Shaping a minibinder against the loops of a nicotinamidase

A phenylalanine flanked by a proline and a threonine marked this site, a patch made mostly of loops on a nicotinamidase from Bacillaceae. The binder was a helical minibinder of 88 residues. Structures were modelled, and computation, rather than measurement, decided whether each change helped binding, hurt it or left it alone.

Target sequence: MKGSFEHWFQKDKVGQATPLAFDHINGNRDSVNQKDVLLLGIDYQNDFLENGSLPVPNSFSDVTNFARFIYENADAIDDIYMSLDTHATNQIFHPTWWINSQGEHPKPFTIITSKDIDDGIWKPVFFEKESIEYLKGLESAGKKQLMIWPFHCLQGTFGSSIEPQLSNVLLAYSLYKGRNVRYIVKGLNPITEMYGIIKPEYSNEDSSNAQLIQELSEYKRIVIGGEAKSHCVLESVKQIVEGFESINHKDYTLFILEDCTTSIPGFEEGTDKEYRQLAEKYPIILTDSSLKL

Starting binder sequence: SIEELLEELDRLSEEIDEYDEEAYDAYKRAKSLSKKLFKASDDDDDDDDDDDDDDDDDDDDDDDSINWLFGAIKYLLYIIKRALKKRR

A model of the two together, with the target as the first chain:
């Protein structure tokens, strides 16, 4: 690509609201219509980075490594997909959805259970029946509990946008290859949670994105980074290999760039164990951004 | 460990100004969750005689709940530390 990496990515400005740095189109187009390598970036959005409302530690380094990987491997990367966690103000996991007997909303990081509702501690302000069904469904699955998050990734805000230095490199890639980056929007359904890119955490209906699974299956190699390693990235990896298995698709390899993703504190060890177990069962390679394509 | 986590929370409590809403709110949440964690790990339910020393590893939901609480508290410690750093 034209210029050096530092021309497109200014390390001292990572996480800052900066204008798009655009130079000129280098005019070099690789027109080979190949579907071999997909780069998948999960939720590299400002609210999940170190200065955001729901921060992941070390995430400026993760973004830097991911952006450098794009720059150094642009010729070998056939397509880029980027997921976007995208929310309205009123979501089941935001404070405004719940109210106590005193008319107060829960503070961020409050856990709400179906027992809290039975005891009159918390009451949903919206979609009461569906809210109770979601809590009970989530709890009976034995997975995560519903935690109230700070408002994050609100549609149309800086917090919901891709980190600006990475955005510059994505623009440079698009101009160099003559290809658009595809964005996968998730998380707008207010009565559920969608950590992974394929399906929500709970649904009483088939809500899997079968079309996206088919599209992902067209690539022989899928290279993955994102935030957080323990949550959206892990869940997306699990959902992708599960989806590929369901369509009997085996001709693929997933590469997890471990220096492009970080676990939320407190979840590191359990997450590392889950990735090792997945790599024993599926064609998943745990590697780093020095990977040559 | 749980003990190291609770000791860190106590140390950080000395640095938290009640008027720093972000750090103080995160501390209050971490303190509330630590009480739940203490009950889940230390509390001998009166109905449950803990002399029952079975090495049975059917540890599904209870271990997941303890791990979830532990993780949540550790994340809140990170939030507290970040908030304190911003003030300096």

At the start, the binder's third helix supplied most of the interface, running from Trp68 through Tyr75 and Tyr78 to Arg82. From the second helix, Arg29 lay against that phenylalanine, the target's Phe109. Each round altered the running best and was compared with it.

Proline in place of Trp68, in the first round, was computed to be roughly neutral. The tryptophan had rested on the target's Ile111, Lys144, Gln145 and Phe267, whereas proline reached only Ile111. The contacts did not explain why this cost so little. The starting design remained the running best.

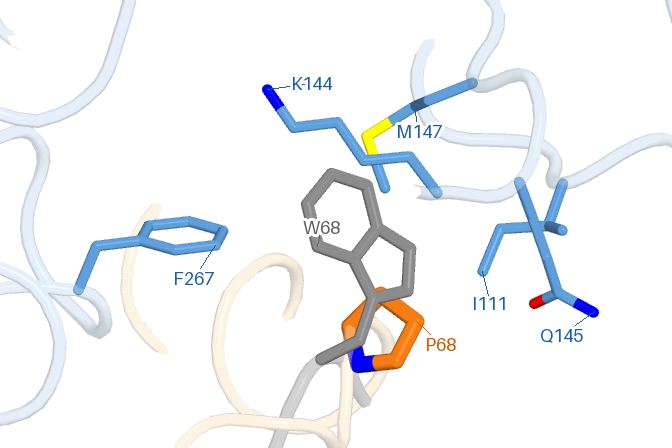
Proline in place of Trp68 near the target's Ile111 and Phe267, with the old side chain gray, the new one orange and target residues blue. The close-ups each come from a single predicted structure, whose polar contacts are dashed; the text follows the consensus of the predictions, so the two can differ.

Round two put methionine in place of Ala72 and threonine in place of Lys74, a pair computed to be favorable. Alanine had only grazed the target's Met147 and Phe267; methionine packed against both, plus Phe109 and Trp149. Threonine stayed on the target's Pro265 and Gly266 but gave up lysine's salt bridge to Glu268. Better hydrophobic filling plausibly outweighed that loss, though neither change was tested alone. Both were carried forward.

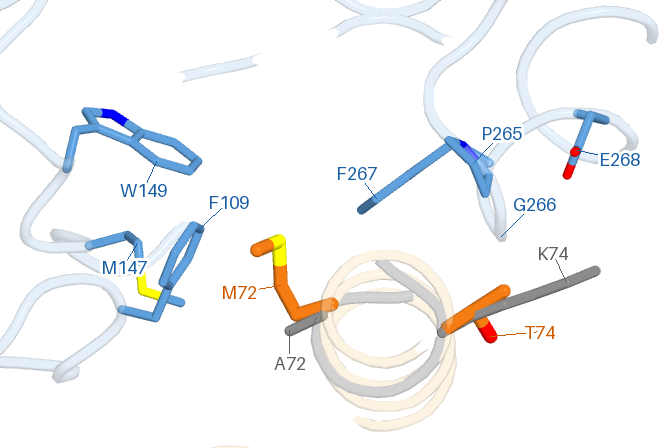
Methionine in place of Ala72 and threonine in place of Lys74, with the target's Met147, Trp149, Pro265 and Phe267.

Asparagine in place of Tyr75 was computed to be strongly unfavorable, and no reliable binding arrangement emerged. The tyrosine had touched the target's Leu54, Pro55, Phe109, Ile264 and Pro265 while hydrogen-bonding to the Pro55 backbone. A short amide probably could not span these loops, and tyrosine stayed.

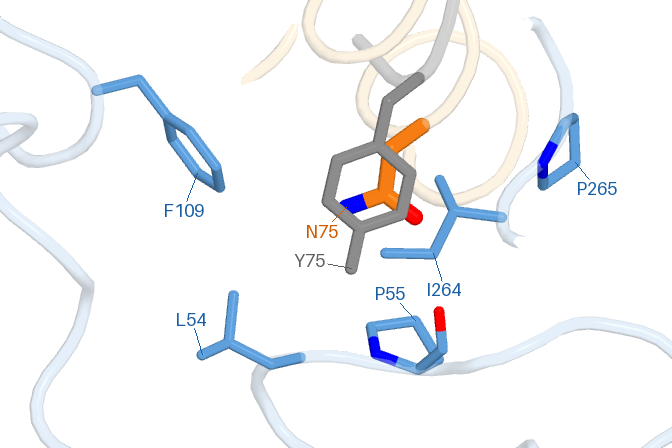
Asparagine in place of Tyr75, with the target's Leu54, Pro55, Phe109 and Ile264.

With arginine in place of Lys85, round four was computed to be about neutral. Neither side chain, near the end of the third helix, made lasting contact with the target, and the running best stood.

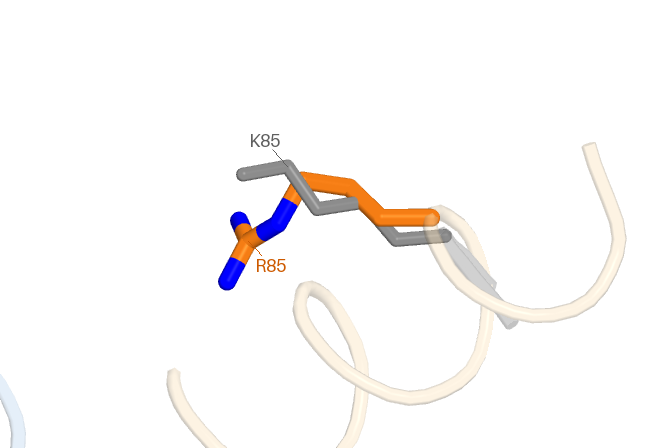
Arginine in place of Lys85, with no target residue close enough to draw.

Next came alanine in place of Ile79, computed to be unfavorable. Isoleucine had leaned on the target's Phe109, and alanine held no contact, presumably being too short. The change was dropped.

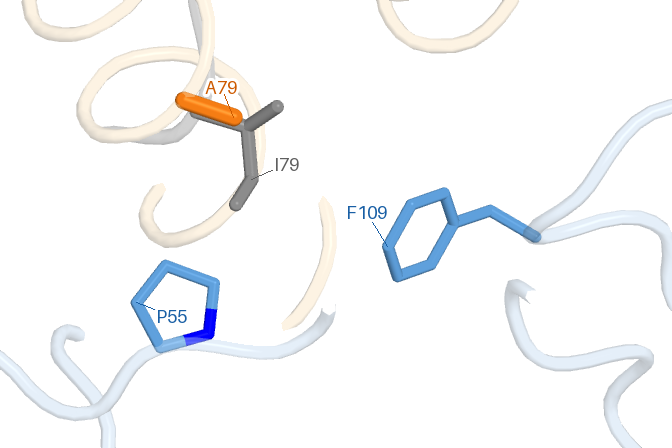
Alanine in place of Ile79, with the target's Pro55 and Phe109.

Round six brought asparagine in place of Asp25, glutamine in place of Arg29, isoleucine in place of Leu33 and arginine in place of Lys36, together computed to be favorable. All sat on the second helix. Asn25 traded a salt bridge with the target's Lys107 for a hydrogen bond to the Pro108 backbone. Gln29 stayed on the target's Phe109, while Ile33 touched Ile111 more lightly than leucine had. Where lysine had merely brushed the target's Ile111, Arg36 packed on it, hydrogen-bonded to its backbone and formed a salt bridge with Asp116. Backbone bonding suits loops, whose peptide groups are often exposed, but the credit belonged to the whole set, which became the running best.

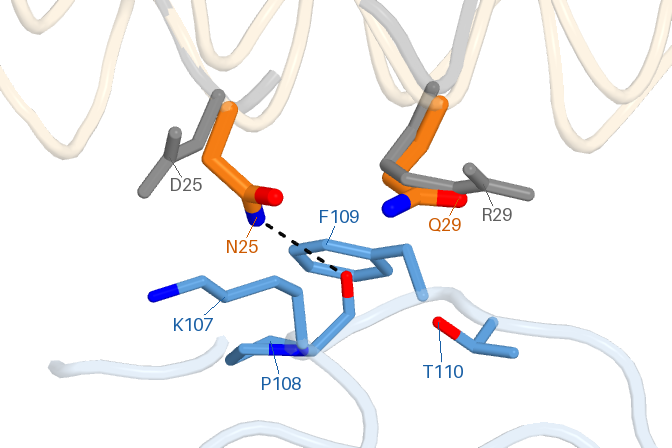
Glutamine in place of Arg29 and asparagine in place of Asp25, with the target's Lys107, Pro108 and Phe109.

Serine in place of Arg36, combined with lysine in place of Leu76, was computed to be very unfavorable. Serine lost the arginine's hold on the target's Ile111 and Asp116. Lysine kept leucine's contact with the target's Phe109 and bonded to the Pro108 backbone, but the binder's Asn25 lost its own bond there and Trp68 shifted. Either the missing arginine or a charge beside an aromatic ring could have been costly. Neither change was kept.

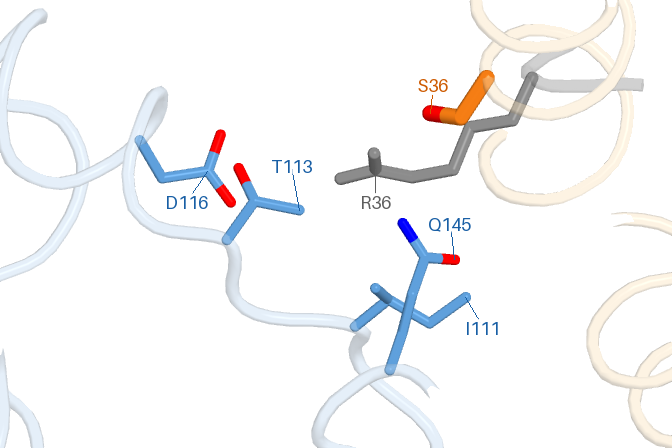
Serine in place of Arg36, with the target's Ile111, Thr113 and Asp116.

In round eight, aspartate in place of Trp68, methionine in place of Tyr75, tyrosine in place of Ile79 and glutamine in place of Lys86 were computed to be markedly unfavorable. The binder moved on the target. Met75 went toward the target's Met147 and Trp149, while Tyr79 took over Leu54, Pro55 and Phe109 from the old Tyr75. Asp68 and Gln86 held no contacts, and the binder's Arg36 came away. The new packing apparently did not repay these losses, and the set was discarded.

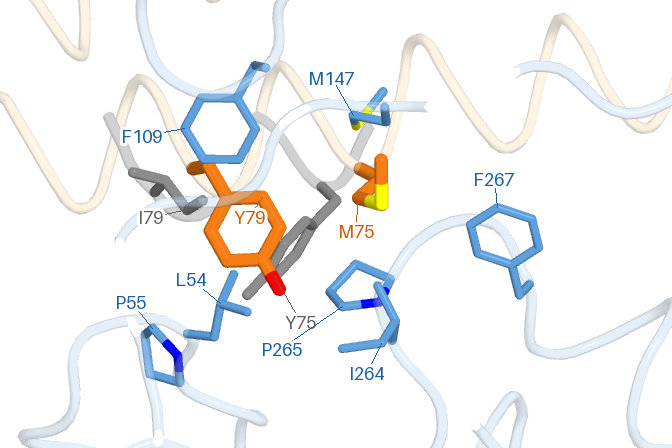
Methionine in place of Tyr75 and tyrosine in place of Ile79, with the target's Leu54, Pro55, Phe109 and Met147.

Methionine in place of Gln29, valine in place of Ile33, aspartate in place of Arg36 and leucine in place of Trp68 made a set computed to be unfavorable. Met29 still met the target's Phe109, but Val33 and Asp36 lost touch, and Leu68 retained only Phe267. Aspartate also offered a like charge to the target's Asp116, a possible contributor. The running best was unchanged.

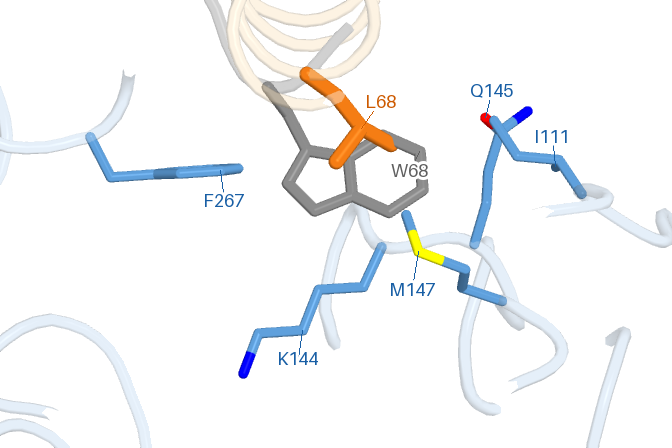
Leucine in place of Trp68, with the target's Ile111, Gln145 and Phe267.

Round ten tried arginine in place of Met72, methionine in place of Leu76, glutamate in place of Tyr78 and proline in place of Arg82, and was computed to be strongly unfavorable. The binder could not be placed with confidence. Charges replaced side chains that had packed on the target's Trp149 and Pro57, and proline could not supply arginine's bonds to the Glu50 and Gly52 backbones. Any of these might have mattered, and none was retained.

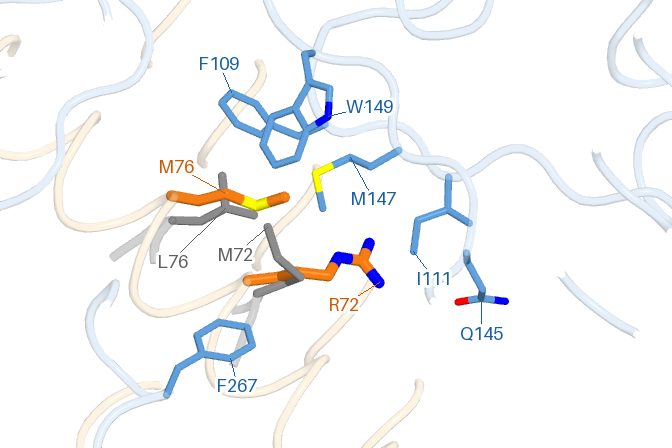
Arginine in place of Met72 and methionine in place of Leu76, with the target's Phe109, Met147 and Trp149.

Tyrosine in place of Ala26 with tryptophan in place of Tyr78 was computed to be unfavorable. Tyr26 gained contact with the target's Phe109, and Trp78 covered Pro55, Pro57 and Pro265 as before. However, the binder's Asn25 and Arg82 lost their bonds to the target's Pro108 and Gly52, suggesting that extra bulk disturbed the fit. The pair was set aside.

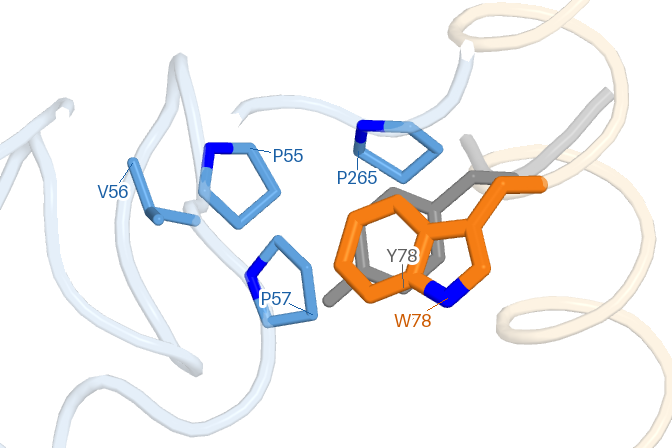
Tryptophan in place of Tyr78, with the target's Pro55, Pro57 and Pro265.

In round twelve, leucine in place of Ser65 was computed to be favorable. Serine had made no stable contact, whereas leucine, early in the third helix, packed against the target's Lys144 and Gln145. Those polar residues have nonpolar stems, which leucine probably covered. This design became the running best.

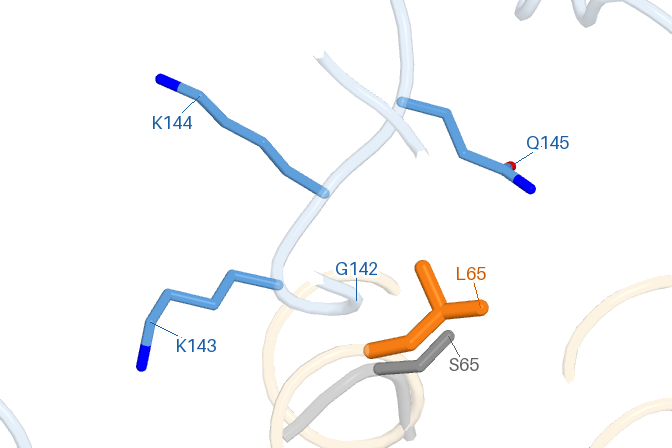
Leucine in place of Ser65, with the target's Lys144 and Gln145.

Pairing methionine in place of Trp68 with lysine in place of Arg82 was computed to be unfavorable. Methionine only skimmed the target surface that tryptophan had covered. Lysine kept the bond to the target's Glu50 backbone but missed Gly52, perhaps because arginine spreads its hydrogen-bond donors more widely. Both changes were dropped.

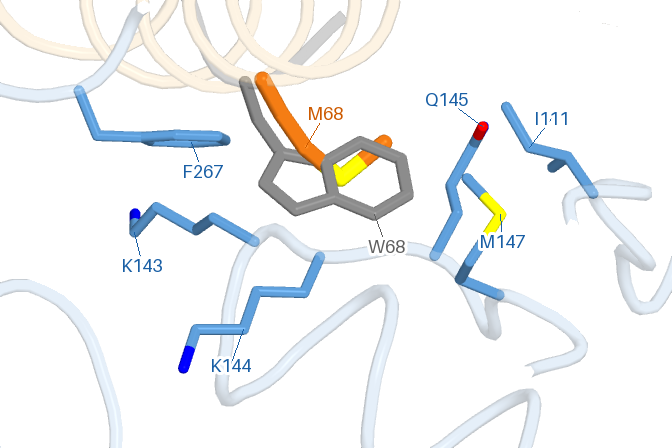
Methionine in place of Trp68, with the target's Ile111, Gln145 and Phe267.

Round fourteen, with proline in place of Asn25 and glutamine in place of Leu65, was computed to be unfavorable. Proline left the target's Lys107 and Pro108, and the binder's Gln29 lost a hydrogen bond to the target's Thr110. Gln65 exchanged leucine's packing for a hydrogen bond to the target's Gln145, which seemingly did not cover the combined losses. The running best stood.

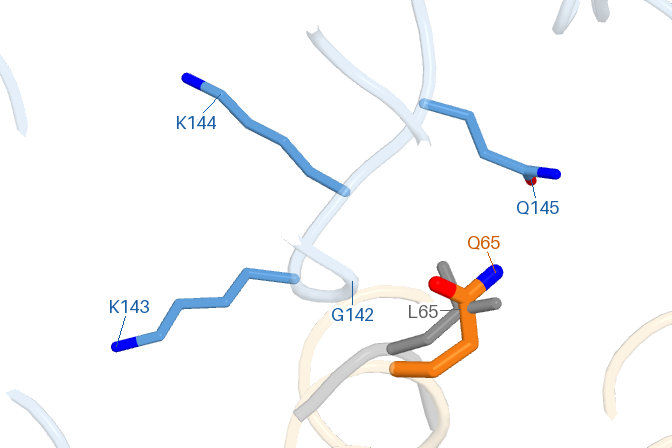
Glutamine in place of Leu65, with the target's Lys144 and Gln145.

Asparagine in place of Leu69 was computed to be unfavorable. Both side chains touched the target only lightly, around Ile111, but the binder's neighboring Trp68 slipped off the target's Gln145. Leucine may have helped position that ring, and it stayed.

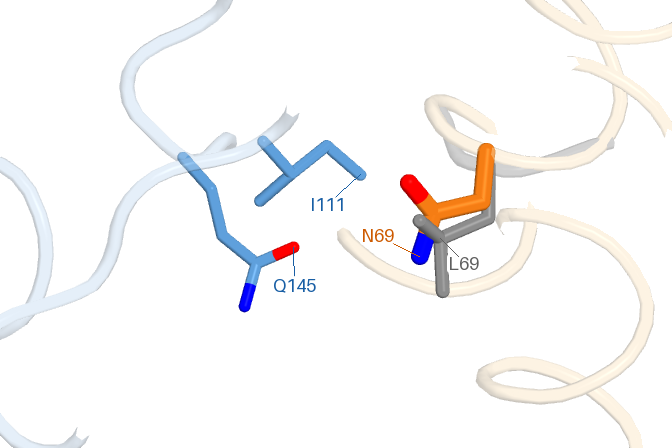
Asparagine in place of Leu69, with the target's Ile111 and Gln145.

Round sixteen combined tryptophan in place of Arg36, phenylalanine in place of Met72, glutamine in place of Tyr75 and phenylalanine in place of Tyr78, and was computed to be highly unfavorable. No dependable complex was modelled. An amide at position 75 echoed round three, although the other changes could also have contributed. None was kept.

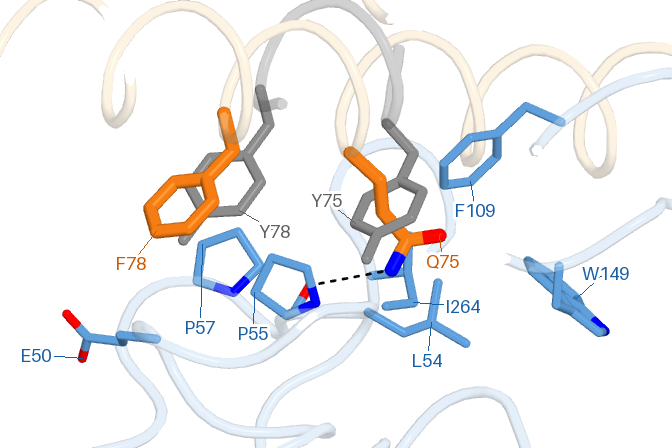
Glutamine in place of Tyr75 and phenylalanine in place of Tyr78, with the target's Leu54, Pro55, Pro57 and Phe109.

The best design overall came from round twelve and included the changes from rounds two and six. It was computed to be far more favorable than the start, with a confidently predicted interface.

Final binder sequence: SIEELLEELDRLSEEIDEYDEEAYNAYKQAKSISKRLFKASDDDDDDDDDDDDDDDDDDDDDDDLINWLFGMITYLLYIIKRALKKRR

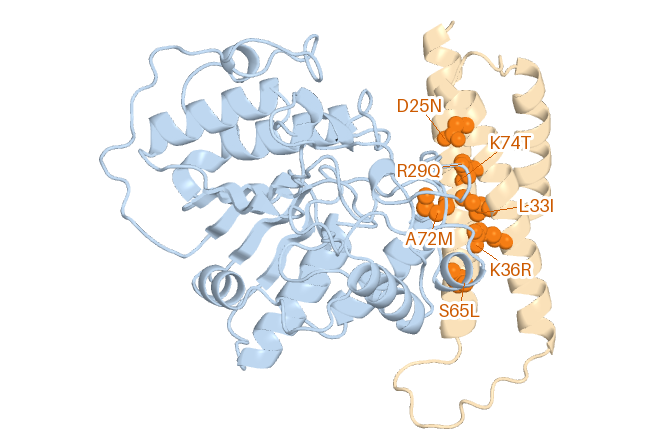
The final complex, with the target pale blue, the binder pale orange and side chains that differ from the start as orange spheres.

For this target, the predictions favored a hydrophobic core with polar attachments at its edges. The clearest single-change evidence supported tyrosine at binder position 75, bridging the loops, isoleucine at 79, and leucines at 65 and 69. Combined changes pointed to methionine at 72 against the target's Met147, Trp149 and Phe267, leucine at 76 against Phe109, and tyrosine at 78 against the prolines. Trp68 made broad contact, although its early replacement left its importance uncertain. At the edges, the favored design used Asn25, Arg36 and Arg82 to bond to the target's backbone, with Arg36 also meeting the target's Asp116. The predictions argued against amides at 75 and shrinking 79 and, less directly, against charges in the core, removing the edge arginines, and adding bulk at the expense of backbone hydrogen bonds.